The target was a type II toxin-antitoxin system RelE/ParE family toxin from Gammaproteobacteria.

Target sequence: MATLILHPEAEDDLERIWRLDRWAASRLIALLEEFEGNEGLLDRLSQNFFHREPPGQFDVQYWIEVRDTGRNVFRLKVWDANDQLLPYRVIYAYKPIEDEYHILAIAPREWDYDLEHKLSKRILQAYDEL

Starting minibinder sequence: SDDEILELMARVLDILIDVVNRFFRSSNSNGTSSSSSFRRRLRKLMKKAVEEFRAVLEFLKNSSSDGDERRIYLEILEERLEELEEKLKELEQ

In silico complex, binder last:
Amino acid sequence: MATLILHPEAEDDLERIWRLDRWAASRLIALLEEFEGNEGLLDRLSQNFFHREPPGQFDVQYWIEVRDTGRNVFRLKVWDANDQLLPYRVIYAYKPIEDEYHILAIAPREWDYDLEHKLSKRILQAYDEL
Amino acid sequence: SDDEILELMARVLDILIDVVNRFFRSSNSNGTSSSSSFRRRLRKLMKKAVEEFRAVLEFLKNSSSDGDERRIYLEILEERLEELEEKLKELEQ
């Protein structure tokens, strides 16, 4: 049975987003809870997939540059109920032996997966400590 | 504007109530292994959100006069917020 785990630093990210963008934060909370409550939906997070059905649109892709280093890290794009792409990306790791999904960060789109950014270093350190 | 704030609150409350209702459905399924750590963290975030909405709602209620059409809408939001507060307290048991 798959498990969804919210890393403390990602929880801090989500709390920060709540203060800046309550709409986006609530949509993220709702979608993450949908993953927790629906094992079939959660299983789609382990491979590239663009979901366009209820409970909402999301797009899963490997973070290619990080995967090339041997890390099983994904990026998630989320749309709101008005078909607007949220300006945040959910970054998570999948641990296949444990069957665990670890949400490591919820990043603003301006971060743009920049490996030199301090957030990228934070994410990779969190991954390496799993 | 106050109207934009109220619309945002209504939309967000609807979302959060749906999330919490799913918690109850999961808890009532008997034998469902709890991913309680994740939901506990989400519940913590939702409690902080509700405290913020309560403060905003009380501020707006105190700044409105009797007979204001907005007052009826504030009462509807009050009922929705109370529902969410009660459900979050029930999940702590």

All structures and outcomes below are predictions from a structural model and have not been verified by experiment.

## Round 1: F23M

With F23M, in the binder's first helix, predicted affinity rose. Met23 rested against the target's Glu33, as Phe23 had. A flexible side chain may fit beside that acid more easily than an aromatic ring, but no new contact accounted for the gain. This variant became the current lead.

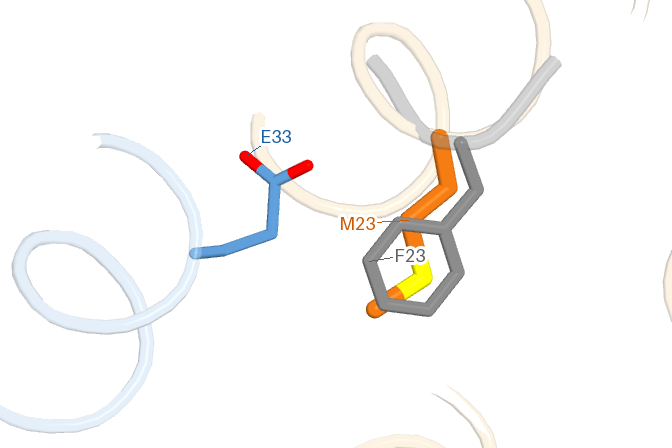
F23M beside the target's Glu33, with the old side chain in gray, the new one in orange and target residues in blue. Dashes in these pictures mark polar contacts in a single prediction; the description keeps to bonds found in a majority of the models.

## Round 2: L45M and M46Y

The L45M/M46Y variant's predicted binding fell far short of the current lead's. In the second helix, Leu45 had lain against the target's Glu11, Leu14 and Glu15, whereas Met45 left Glu11 and reached Ile29. Tyr46 kept methionine's contact with Ile29 and added a hydrogen bond to Glu33, but the binder's Arg22 lost its bonds to Glu33 and the Ala30 backbone. Either replacement could have been responsible.

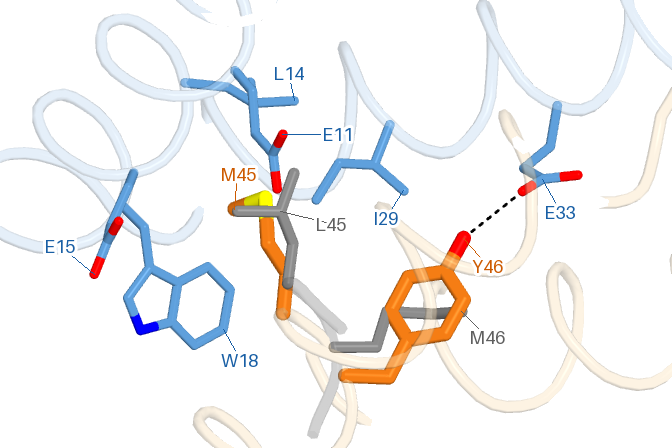
L45M and M46Y with the target's Glu11, Leu14, Glu15, Trp18, Ile29 and Glu33.

## Round 3: K44R and E52D

In the modelled complex, the K44R/E52D variant bound more favorably than the current lead. Lys44 had only grazed the target's Glu11, while Arg44 formed a salt bridge with it, perhaps helped by arginine's broad charged tip. The shorter Asp52 preserved glutamate's hydrogen bond to the target's Trp18 and salt bridge to the target's Arg22. The binder's Leu16 also gained contact with Trp18 and Ser26. Both replacements were carried forward, their separate contributions unknown.

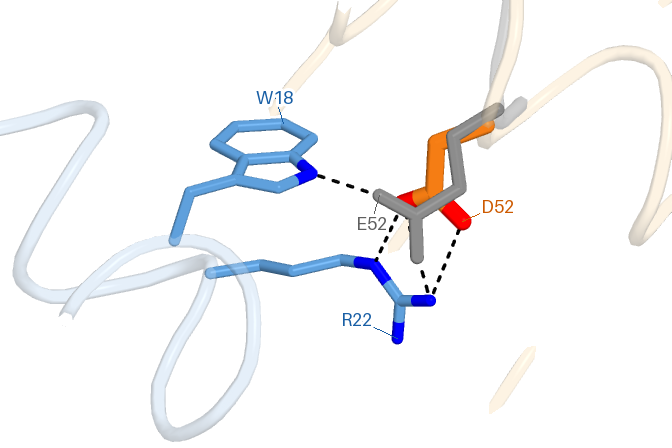
E52D with the target's Trp18 and Arg22.

## Round 4: V56Q

V56Q, in the second helix, lowered predicted affinity. Val56 had scarcely reached the target's Arg22. Gln56 hydrogen-bonded to it, and the binder's Asp52 lost its salt bridge to that arginine. Whether this exchange caused the decline was unclear.

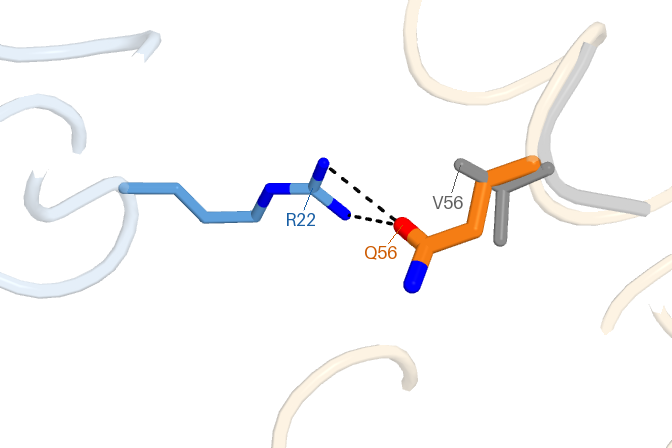
V56Q beside the target's Arg22.

## Round 5: R39G and L45N

Computed binding for R39G/L45N was far weaker than for the current lead, and the binder docked differently. Gly39 gave up arginine's salt bridge to the target's Glu33 and contact with Glu36. Asn45 left leucine's site for the target's Trp18 and Arg22, hydrogen-bonding to Ser26. Losing a charge pair and a hydrophobic side chain together may have unseated the second helix, which glycine could also destabilize.

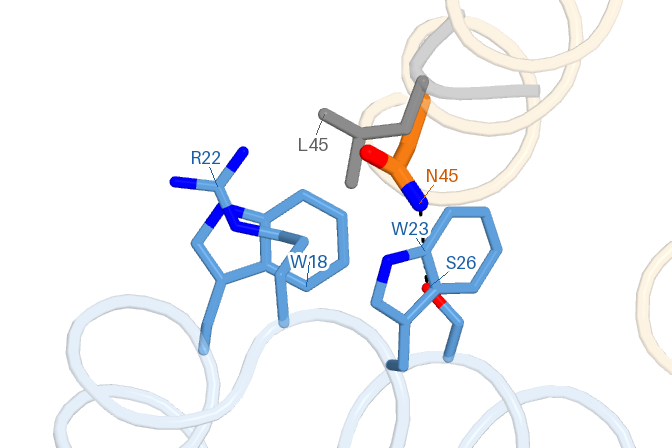
L45N with the target's Trp18, Arg22, Trp23 and Ser26, with the old binder overlaid on the new pose.

## Round 6: L42V

In the model, the L42V variant bound about as well as the current lead. Leu42, in the second helix, had leaned on the target's Glu33, while the smaller Val42 only brushed Ile29. The binder's Phe38 and Leu45 picked up contacts with Glu33 and Ile29 respectively, possibly compensating. The lead kept Leu42.

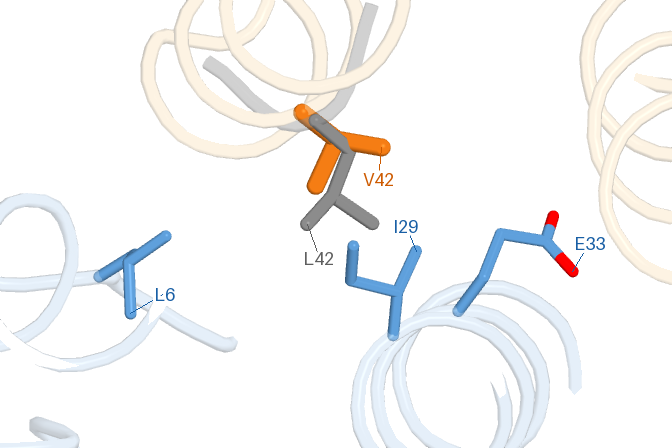
L42V with the target's Leu6, Ile29 and Glu33.

## Round 7: R22T and L45F

Combining R22T with L45F cut predicted affinity sharply. The binder's Arg22, in the first helix, had formed salt bridges with the target's Glu33 and Glu34 and a hydrogen bond to the Ala30 backbone. Short, neutral Thr22 merely touched Glu33. Phe45 added Trp18 and Ile29 to its neighbors but lost Glu11. Both the missing charge and the bulkier ring were plausible causes.

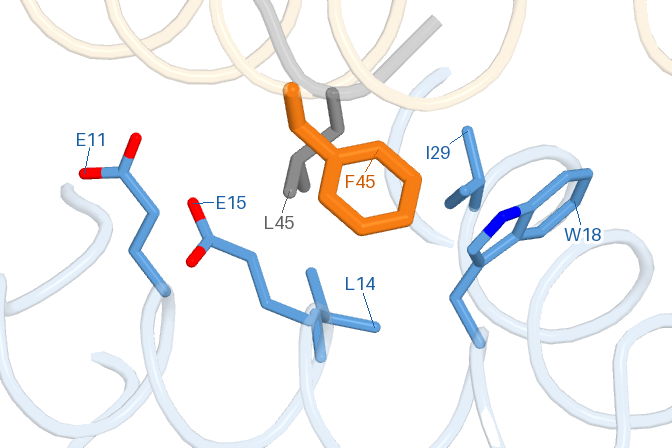
L45F with the target's Glu11, Leu14, Glu15, Trp18 and Ile29.

## Round 8: I15V and S26R

The I15V/S26R variant outperformed the current lead in predicted binding. Both positions lay in the first helix. Val15 retained isoleucine's contacts with the target's Trp23 and Ser26 but dropped Arg27. The binder's Ser26 had hardly reached Gly37, whereas Arg26 hydrogen-bonded to that residue's backbone and formed salt bridges with Glu33 and Glu34. The binder's Arg39 switched its salt bridge from Glu33 to Glu36.

Extra positive charge at this acidic patch was a plausible explanation, though neither replacement was tested alone. Both entered the lead.

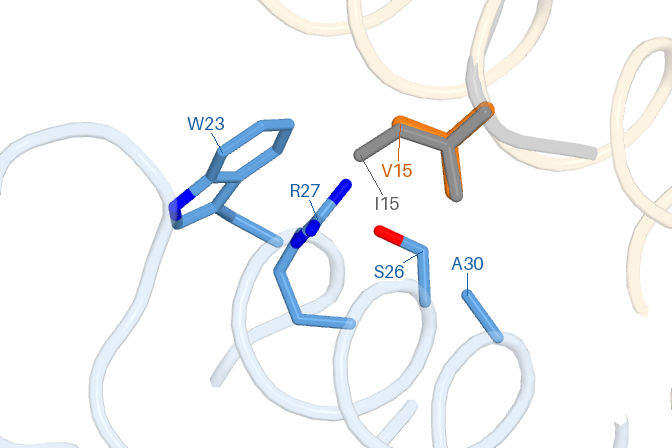
I15V with the target's Trp23, Ser26, Arg27 and Ala30.

## Round 9: S37N

Modelled with the target, S37N bound about as favorably as the current lead. Ser37, early in the second helix, had no stable partner, while Asn37 hydrogen-bonded to the backbone of the target's Leu6. The binder's Phe38 lost contact with Leu6 and Met46 with Ile29, perhaps offsetting the new bond. The lead was unchanged.

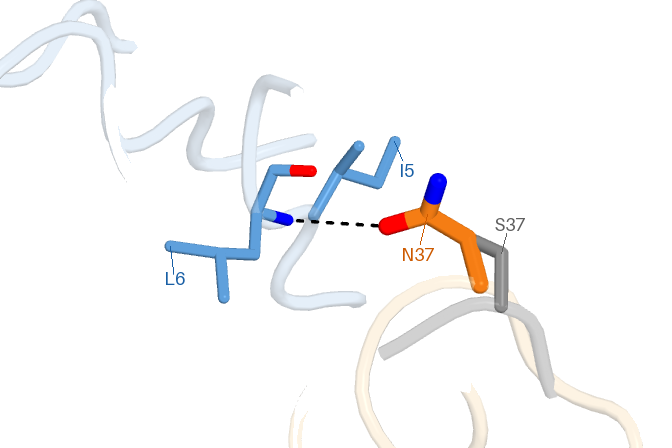
S37N with the target's Ile5 and Leu6.

## Round 10: S27K and F38A

With S27K and F38A, predicted affinity held steady. Neither serine nor lysine at binder position 27 engaged the target consistently. Phe38 had covered the target's Leu4, Leu6, Leu32, Glu33 and Glu36, while Ala38 reached only Leu4. New contacts, including the binder's Leu42 with Leu32 and Ser36 with Glu36, may have made up for the ring. Neither replacement was kept.

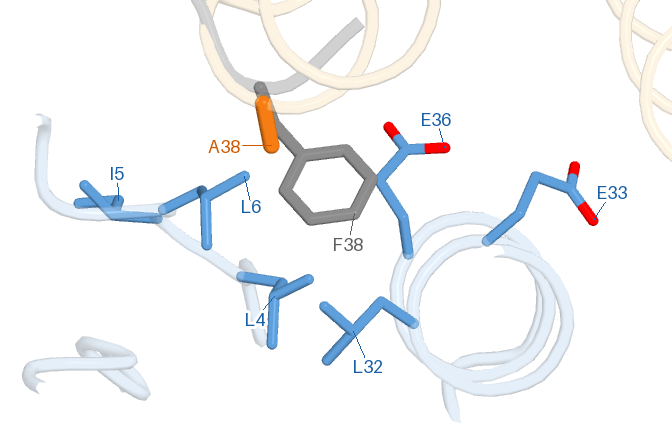
F38A with the target's Leu4, Ile5, Leu6, Leu32, Glu33 and Glu36.

## Round 11: L45Y

The L45Y variant's predicted binding lagged far behind the current lead's. Tyr45 still met the target's Leu14 and Glu15 but lost Glu11, and the binder's Arg41 lost its hydrogen bond to the Leu6 backbone and its contact with Pro8. This isolated replacement showed that position 45 was sensitive in itself. Methionine, asparagine and phenylalanine had also lost Glu11, suggesting that leucine's compact, branched shape seated this helix particularly well.

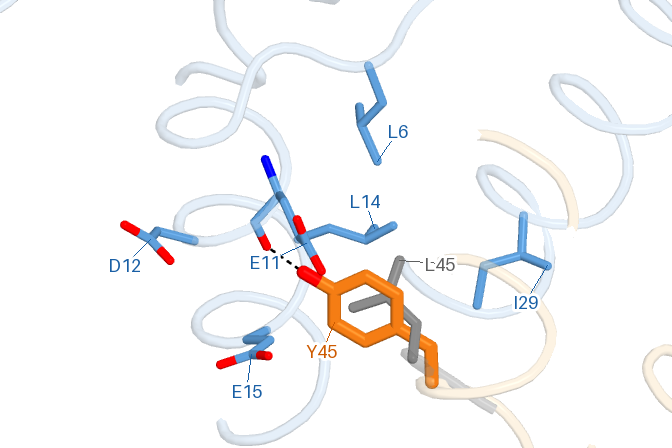
L45Y with the target's Leu6, Glu11, Asp12, Leu14, Glu15 and Ile29.

## Round 12: K48L

In the computed complex, K48L bound on a par with the current lead. Leu48, in the second helix, kept lysine's contact with the target's Glu15 but could not form its salt bridge. The binder's Arg44, one turn away, took up that pairing, which may have cushioned the loss. Lys48 stayed.

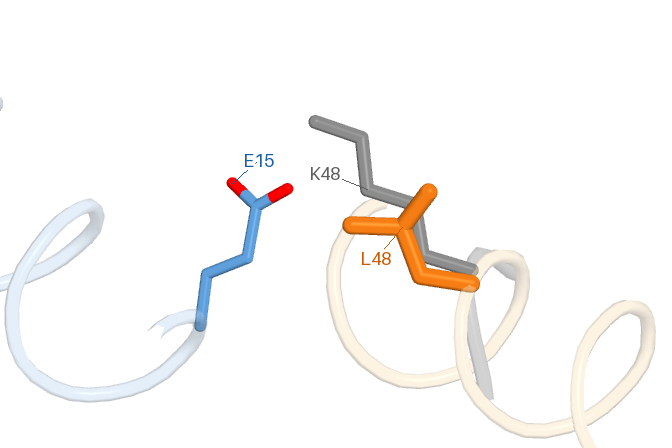
K48L beside the target's Glu15.

## Round 13: R11N and V56Q

R11N together with V56Q reduced predicted affinity. In the first helix, Arg11 had lain against the target's Trp23, which the shorter Asn11 hardly reached, and the binder's Leu8 lost that ring too. Gln56 again hydrogen-bonded to the target's Arg22. Since V56Q had been unfavorable alone, the decline could not be pinned on R11N.

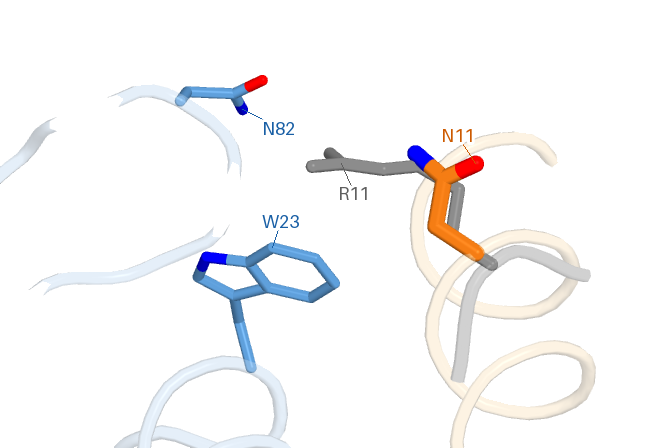
R11N with the target's Trp23 and Asn82.

## Round 14: S37N and L42I

Predicted binding for S37N/L42I paralleled that of the current lead. This time Asn37 only skimmed the target's Ile5 and Leu6, without the hydrogen bond. Ile42 kept leucine's contact with Ile29 but lost Glu33. As with valine, position 42 appeared to tolerate another branched aliphatic residue. The lead stood.

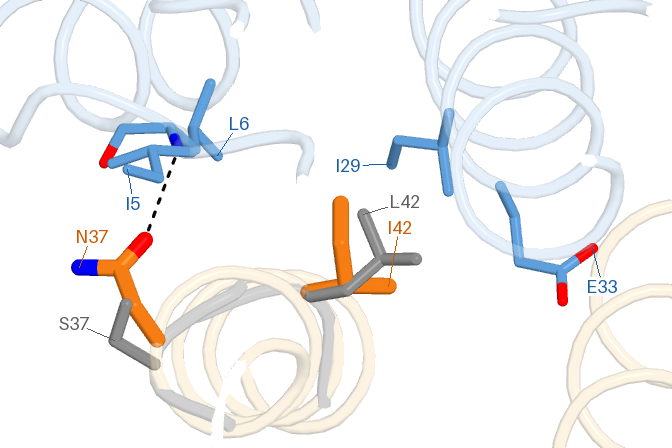
L42I and S37N with the target's Ile5, Leu6, Ile29 and Glu33.

## Round 15: R25E and G31D

In the model, R25E/G31D bound about as favorably as the current lead. Neither position 25, in the first helix, nor position 31, in the loop, had a lasting target contact before or after, which probably explained why the added negative charge mattered little. Neither replacement was adopted.

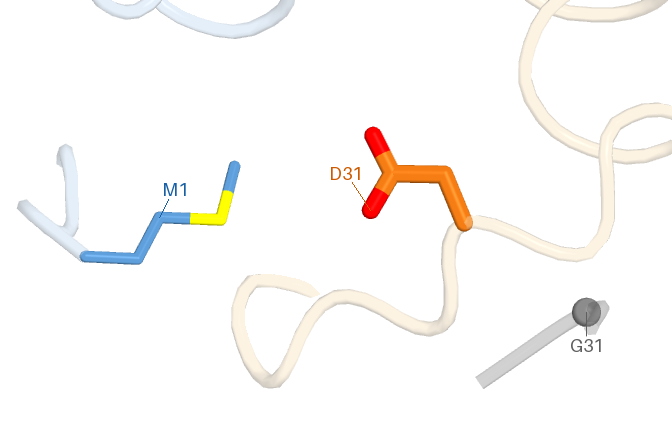
G31D and the target's Met1, with the old binder overlaid on the new pose.

## Round 16: R22H and L42F

With R22H and L42F, predicted affinity dropped steeply, and the model could not place the binder reliably, leaving the new contacts unknown. Shorter and mostly uncharged, histidine would struggle to reproduce the binder Arg22's bonds to the target's Ala30, Glu33 and Glu34. Phenylalanine might also crowd the space Leu42 had occupied beside Ile29 and Glu33.

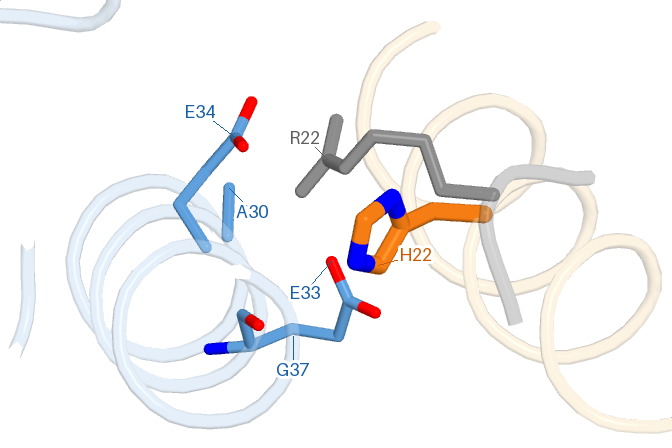
R22H with the target's Ala30, Glu33, Glu34 and Gly37, with the variant overlaid on the earlier design's pose.

## Round 17: L16V and R41I

The L16V/R41I variant underperformed the current lead in predicted binding. Leu16 had rested on the target's Trp18 and Ser26, while Val16 only grazed Trp18. In the second helix, Ile41 still touched Leu6 and Glu11 but lacked arginine's salt bridge to Glu11, hydrogen bond to the Leu6 backbone and contact with Pro8. Either shortened side chain could have contributed.

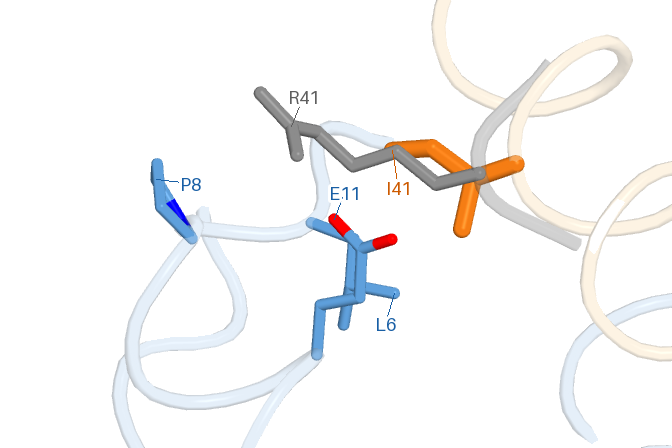
R41I with the target's Leu6, Pro8 and Glu11.

## Round 18: V56Q

Modelled on the updated lead, V56Q again bound less favorably. Gln56 hydrogen-bonded to the target's Arg22, but this time the binder's Asp52 kept its salt bridge, so competition for that arginine could not be the general explanation. The binder's Val12 lost contact with Ser26 and Phe38 with Glu33, though no clear cause emerged.

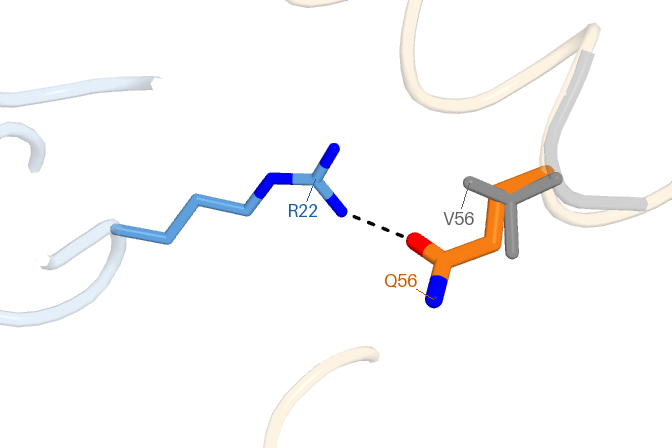
V56Q beside the target's Arg22.

## The best design and what the predictions favored

The best design was the lead from round 8, carrying I15V, F23M, S26R, K44R and E52D. It was predicted to bind far better than the starting design, with a confidently modelled interface.

Final sequence: SDDEILELMARVLDVLIDVVNRMFRRSNSNGTSSSSSFRRRLRRLMKKAVEDFRAVLEFLKNSSSDGDERRIYLEILEERLEELEEKLKELEQ

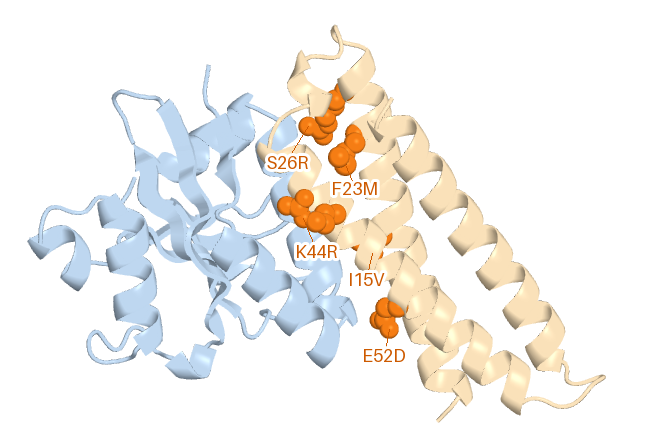
The final complex, with the target in pale blue, the binder in pale orange and side chains that differ from the start as orange spheres.

The predictions favored long, positive side chains facing the target's two acidic patches. The binder's Arg22, Arg26 and Arg39 served Glu33, Glu34 and Glu36, while Arg41, Arg44 and Lys48 served Glu11 and Glu15. Between these patches, the binder's Leu8, Arg11, Val12 and Val15 covered Trp23, and Val12, Leu16, Ala49 and Phe53 surrounded Trp18. An acid at binder position 52 paired with the target's Trp18 and Arg22, and methionine was preferred to phenylalanine at binder position 23.

Leucine at binder position 45 was the clearest preference, since every variant without it fared far worse. There was more freedom at 25, 27, 31, 37, 38 and 48, and among branched aliphatic residues at 42. The predictions argued against tyrosine at 45 and glutamine at 56, despite the latter's added hydrogen bond. On evidence from paired replacements only, they also discouraged other residues at 45 and removing the binder's arginines at 22, 39 and 41.